Side-chain changes in a nanobody designed against a DUF3630 protein

Target, a DUF3630 family protein from Pseudomonadota: MAKTYLFLKPSELPLSASDLSAESVSPIGAEEVATCLKQALPSLAWSSPTEASGETENGWVEFSQPGEGSTRSLALRCSLRSDYSSLVQSLCDRFGWVAFDQTPMMFQPHRIPTAV

Starting nanobody (VHH): DVQLVESGGGLVHPGGSLRLSCAASGRTSSIYVMGWFRQAPGKDREFVAAINWRGGSTYYADSVQGRFTISRDNDKNSVYLQMNSLKPEDTAVYYCAAGSFGFGIKLDVLYEYWGRGTQVTVSS

Co-folded model of the target and the binder:
């Protein structure tokens, strides 16, 4: 079984979960995502410009960008059997992204995750 | 991953009807919500309708409430959008979308999977 995190690039930080809207996020282009992920997780294998996977300290990960015509998010699919919260937080801290899990909790740079 | 294929678009006169279909395949067990967004040339993509995959709750944009009906067929992993009383303002490319998050149903950024779109044109 797998769980999903979705990363978004906020227009302004910090982001309140109640302020989430189409206007509160900016595009995350495929080139930007690839640059960021190659820097943070250089061991990932890229099967396309928008898809990468590999083993990390936290376990297996699969990154992808949904939607062909609009690149506004980055999905991380990963194992239910491991804790990925520290990896997710580190990506948020490093790149200024927010992330949501499926409970849902919101992660954002340099802040404790909060319930949505 | 999940693949979405739309069908049923076309040209109709104002007041007419169309039914859009979207078939999902692949890792569909992770889907929480499926729905439709649309984009007219030069305009932002906007929410149209969505349905909760298990519970069947439906959500509609104000502009289509009462005219459009979303439904699902879990056996075929498909959703349908019945569009009645069509107006020229409904002209757009309609995209099927699916997501695994149970909040922000009307926000396109929370949908992970997207179809390539089907054109709907409402014209005299």
């Amino acid at each position: 079984m797998a769980k999903t995190y979705l990363f978004l690039k906020p227009s302004e930080l910090p982001l309140s979960a109640s302020d989430l809207s189409a206007e509160s996020v900016s595009p995350i282009g495929a080139e930007e995502v690839a640059t960021c992920l190659k820097q943070a997780l250089p061991s990932l294998a890229w099967s396309s410009p928008t898809e990468a996977s590999g083993e990390t300290e936290n376990g297996w990960v699969e990154f992808s960008q949904p939607g062909e015509g609009s690149t506004r998010s980055l999905a991380l699919r990963c194992s239910l059997r491991s804790d990925y919260s520290s990896l997710v937080q580190s990506l948020c801290d490093r790149f200024g992204w927010v992330a949501f899990d499926q409970t849902p909790m919101m992660f954002q740079p340099h802040r404790i995750p909060t319930a949505v | 991953d999940v693949q979405l294929v739309e069908s049923g678009g076309g040209l109709v006169h104002p007041g007419g009807s169309l039914r859009l279909s979207c078939a999902a395949s692949g890792r569909t067990s992770s889907i929480y919500v499926m729905g439709w967004f649309r984009q007219a040339p030069g305009k932002d993509r906007e929410f149209v309708a969505a349905i909760n995959w298990r519970g069947g709750s439906t959500y509609y944009a104000d502009s289509v409430q009462g005219r459009f009906t979303i439904s699902r067929d879990n056996d075929k992993n498909s959703v349908y959008l019945q569009m009645n009383s069509l107006k020229p303002e409904d002209t757009a490319v309609y995209y099927c979308a699916a997501g695994s998050f149970g909040f922000g149903i009307k926000l396109d950024v929370l949908y992970e999977y997207w179809g390539r779109g089907t054109q709907v044109t409402v014209s005299s």

Residues are numbered sequentially along each chain, without an antibody scheme. All structures and effects on binding were computed from predictions of the interface, and none was measured.

The site spanned target strands and neighboring loops. In the binder's CDR3, F101 lay against target T4, L6, F100, D101 and Q102, while F103 covered target F100, P104 and V116. Binder S100 hydrogen-bonded to target Q102, L107 met target L20 and S21, and V109 met target L8 and R72. Salt bridges joined binder D108 to target R72, and R27 in CDR1 to target E62. This nanobody was the first working design, and all mutations were in the binder.

1. S100D, in CDR3, had a strongly negative predicted effect. The aspartate kept the backbone hydrogen bond to target Q102, lost serine's side-chain bond, and gained a hydrogen bond to target T4 and a salt bridge with R77. The cost of partly burying a charge may have outweighed these gains.

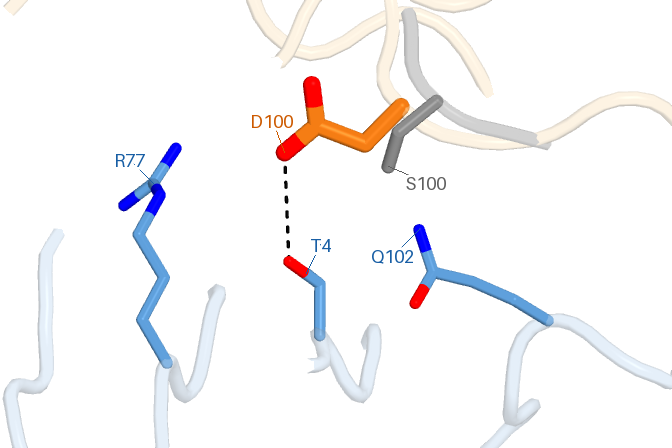
S100D beside target T4, R77 and Q102, with the old side chain gray, the new one orange and target residues blue. In every panel, a dashed line is a polar contact in that particular model; the text follows the consensus of the predictions, so the two can differ.

2. S100G was predicted to be damaging. Glycine only grazed target Q102, without hydrogen bonding, and binder D108 lost its salt bridge, although binder D1 gained one with target R77. Added loop flexibility was a possible cause.

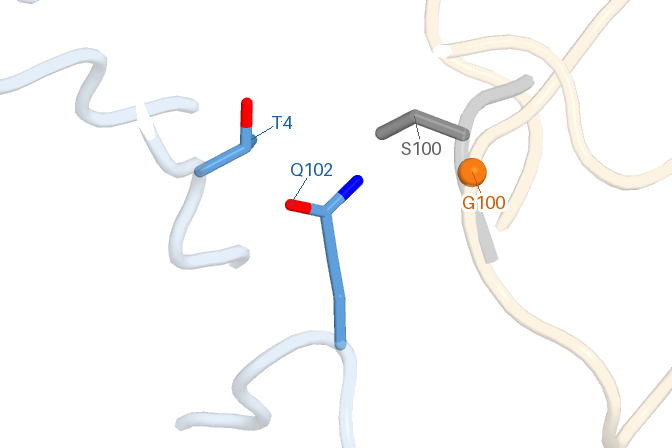
S100G with target T4 and Q102.

3. For R27Y, S100L and L107F together, the predicted effect was negative. Binder Y27 lost the contacts with target E62 and R77, L100 rested against target T4 and Q102, and F107 extended to target A22 and V25. The added packing did not yield a better design, and no single mutation could be blamed.

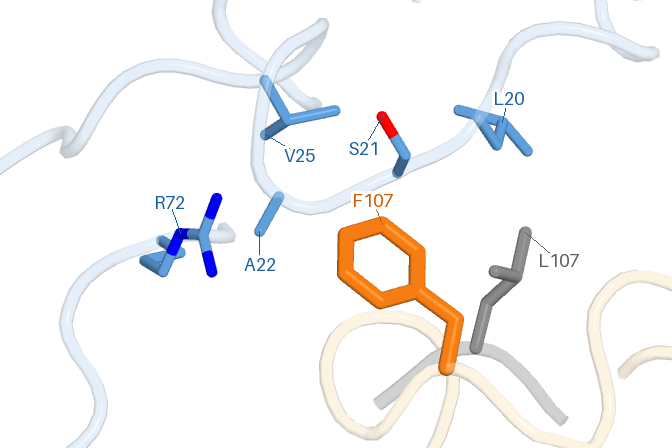
L107F with target L20, S21, A22 and V25.

4. Y111T was predicted to be severely damaging. This CDR3 tyrosine had only brushed target P66, yet with threonine the binder could not be placed reliably. The contacts did not explain this; the ring may have supported the loop's shape.

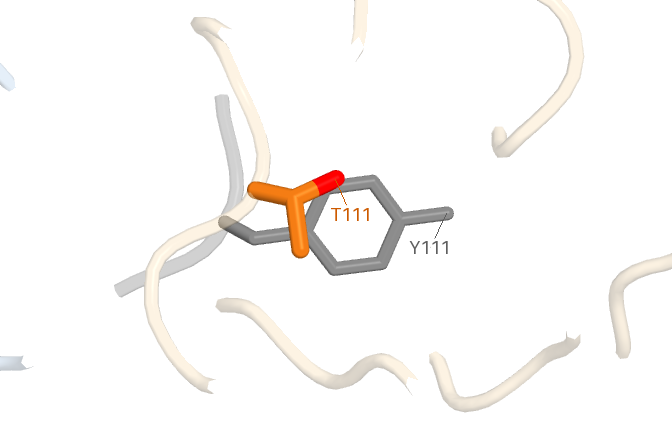
Y111T, with no target residue near enough to be drawn.

5. L107I, L110F and E112N were predicted to be tolerated as a set. Binder I107 kept leucine's partners, F110 settled against target L6, L20 and F100, and N112 remained marginal. Binder V109 left target L8 and binder S100 lost its side-chain hydrogen bond, perhaps offsetting the new packing. The set was not kept.

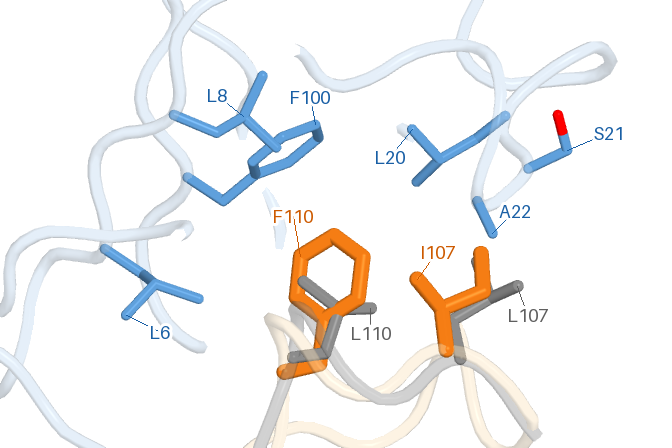
L107I and L110F with target L6, L20, S21 and F100.

6. Combining S100G, F103R and Y113H had a strongly negative predicted effect, and no dependable binding geometry emerged. Arginine put a charge where binder F103 had covered nonpolar target F100, P104 and V116. That was a plausible cause, but S100G was already unfavorable alone and Y113H was not tested separately.

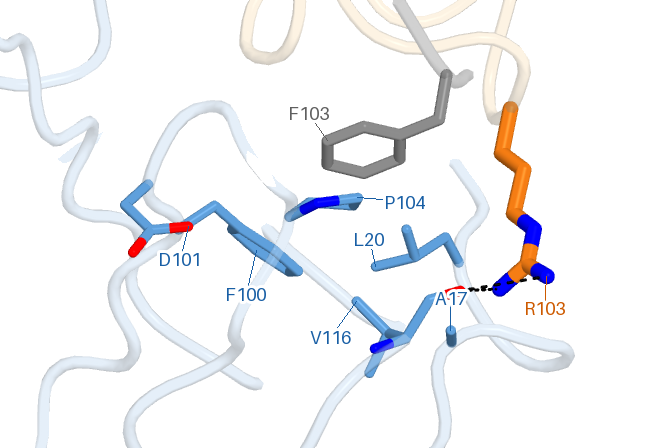
F103R with target L20, F100, P104 and V116.

7. The predicted effect of L107P was negative. Proline kept contact with target L20 but lost S21. Its ring restricts the backbone, which may have mattered more than the missing contact.

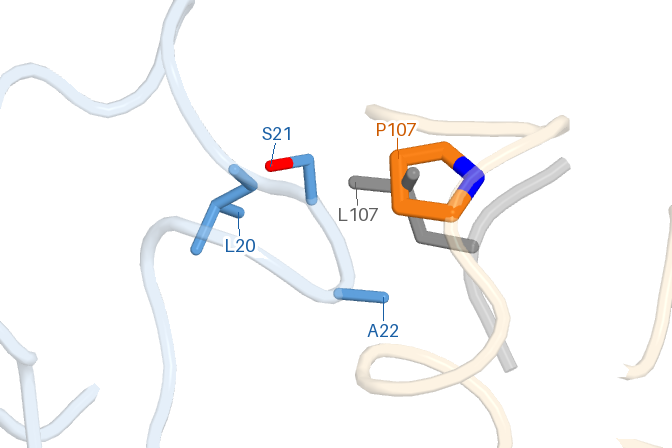
L107P with target L20, S21 and A22.

8. A variant carrying R27L, S100G and L107F was predicted to be damaging. Binder F107 again reached target A22 and V25, but L27 had no lasting partner and G100 made no hydrogen bond to target Q102. The decline resembled that of S100G alone, leaving the value of the larger ring unresolved.

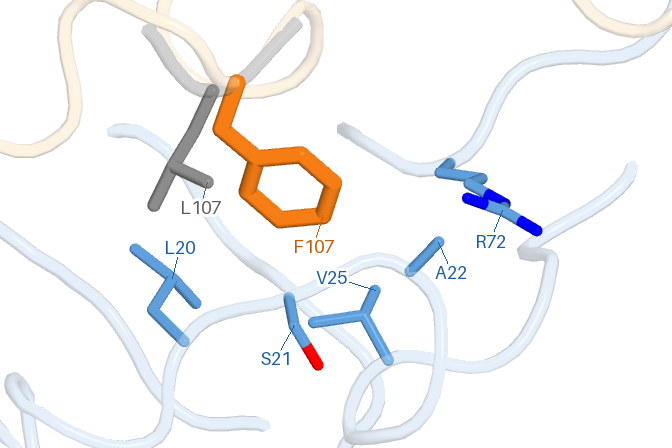
L107F near target L20, S21, A22, V25 and R72.

9. F101W was predicted to be highly damaging. Tryptophan retained phenylalanine's partners and added target Y5, but neighboring binder S100 stopped hydrogen-bonding to target Q102. The bulkier ring may have displaced this part of the loop.

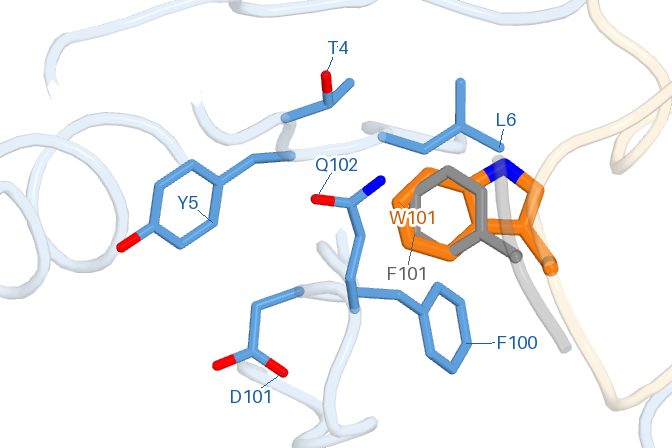
F101W with target T4, Y5, L6, F100 and Q102.

10. F103I had an essentially neutral predicted effect and was not carried forward. Isoleucine still covered target F100, P104 and V116 and also reached L20. This patch apparently accepted a branched hydrophobic side chain in place of an aromatic one.

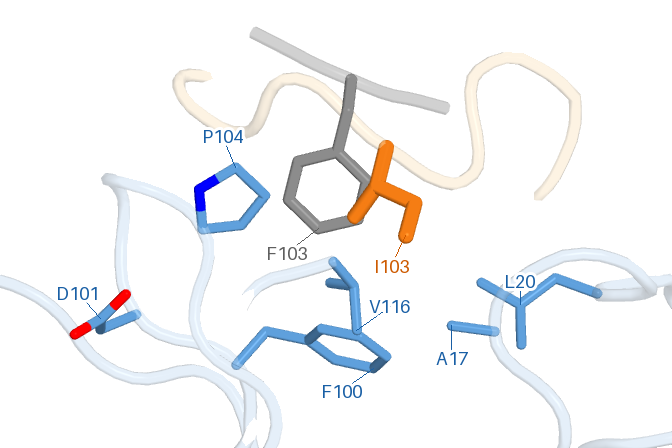
F103I with target L20, F100, P104 and V116.

11. For F101H, the predicted effect was strongly negative. The complex could no longer be modelled with confidence. Histidine is smaller and more polar than phenylalanine, and probably made a poor partner for target L6 and F100.

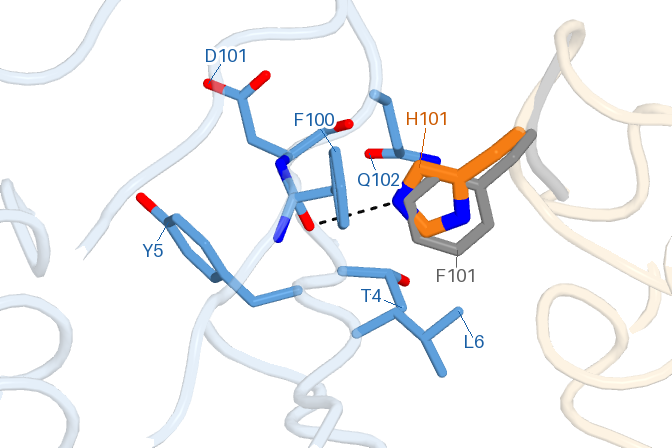
F101H with target T4, L6, F100, D101 and Q102.

12. F103N was predicted to be very damaging. Asparagine held on to target P104 but lost F100 and V116. Since isoleucine had been tolerated here, the likely problem was lost hydrophobic coverage.

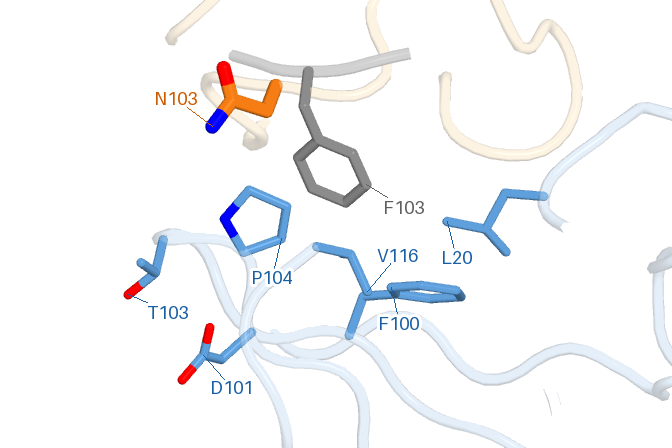
F103N with target F100, P104 and V116.

13. R27H, L110Y and Y113A together had a large negative predicted effect, leaving no trustworthy placement of the binder. The set removed the arginine that paired with target E62, introduced a bulky, hydroxyl-bearing ring near target L6 and L20, and shortened a CDR3 tyrosine with no stable target contact. Their contributions could not be separated.

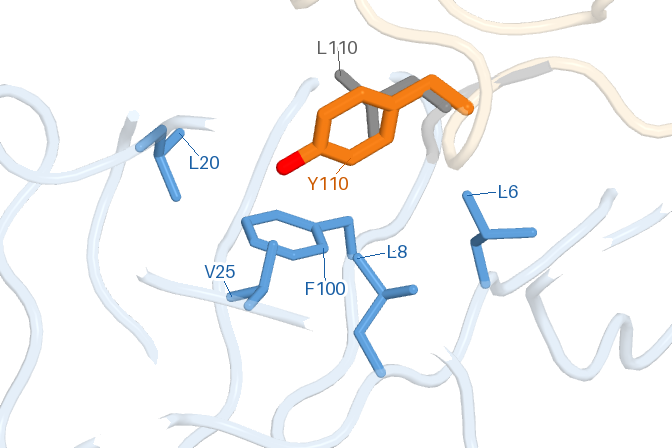
L110Y with target L6, L8, L20 and F100.

14. L107G was predicted to be tolerated. Glycine gave up target L20 and S21, but binder V109 moved from target R72 onto those residues, possibly compensating. The leucine side chain thus seemed dispensable, consistent with a backbone explanation for the proline result. The starting nanobody remained the working design.

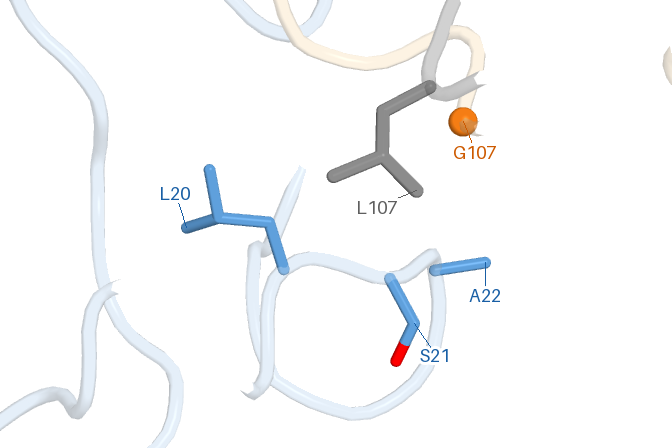
L107G with target L20, S21 and A22.

15. S100N, V109S and E112L were jointly predicted to be advantageous, and all entered the working design. Binder N100 leaned on target Q102 without hydrogen bonding. Binder S109 exchanged packing against target L8 and R72 for backbone-mediated hydrogen bonds with T71 and S73. Binder L112 sat against target T4 and L6, which glutamate had only skimmed. A nonpolar side chain plausibly suited that strand better, although no variant isolated it. Elsewhere, binder D1 gained a salt bridge with target R77, while binder D108 lost its bridge to target R72.

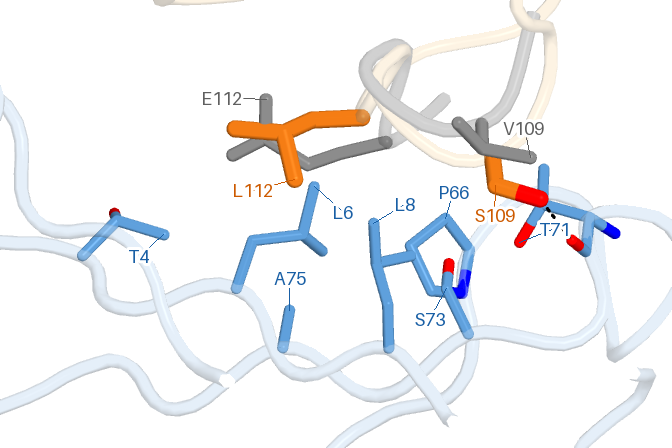
V109S and E112L with target T4, L6, L8, T71 and S73.

16. S109Y, made in the new working design, had a positive predicted effect and was kept. Serine's hydrogen bonds gave way to a ring lying against target L8, S21, V25 and R72, with a hydrogen bond to the S21 backbone. Binder D108 also regained its salt bridge. Tyrosine probably suited this spot by filling space while still offering a polar group.

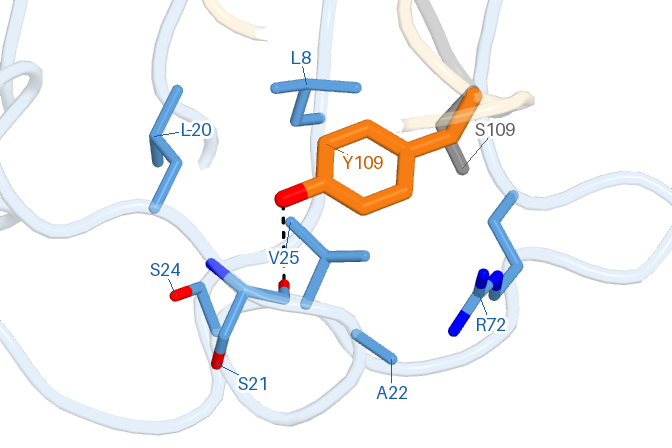
S109Y with target L8, S21, V25 and R72.

The best design carried S100N, V109Y and E112L. It was predicted to be far better than the start, with moderate confidence in the modelled interface.

Final sequence: DVQLVESGGGLVHPGGSLRLSCAASGRTSSIYVMGWFRQAPGKDREFVAAINWRGGSTYYADSVQGRFTISRDNDKNSVYLQMNSLKPEDTAVYYCAAGNFGFGIKLDYLYLYWGRGTQVTVSS

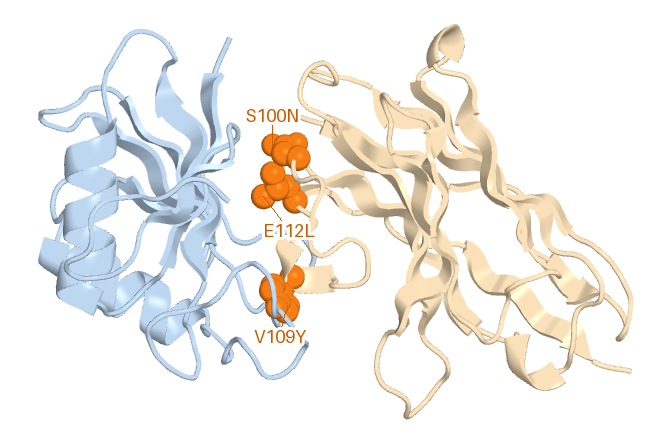
The whole final complex, with the target pale blue, the binder pale orange and side chains that differ from the start as orange spheres.

Overall, the predictions favored a largely hydrophobic CDR3 face. Binder position 101 did best with phenylalanine, against target L6 and F100. Position 103 needed a hydrophobic side chain, phenylalanine or isoleucine, over target F100, P104 and V116. Tyrosine was favored at binder position 109, while L112 and N100 were supported only as part of a combination. Around this core, binder D1 and D108 paired with target R77 and R72, and framework W114 rested on target P66 and G67, although none of these was mutated.

In the binder, the predictions argued against tryptophan or histidine at 101, a polar residue at 103, aspartate or glycine at 100, proline at the otherwise permissive 107, and threonine in place of Y111. They favored side chains that matched the local shape and polarity, since extra contacts alone often brought no improvement.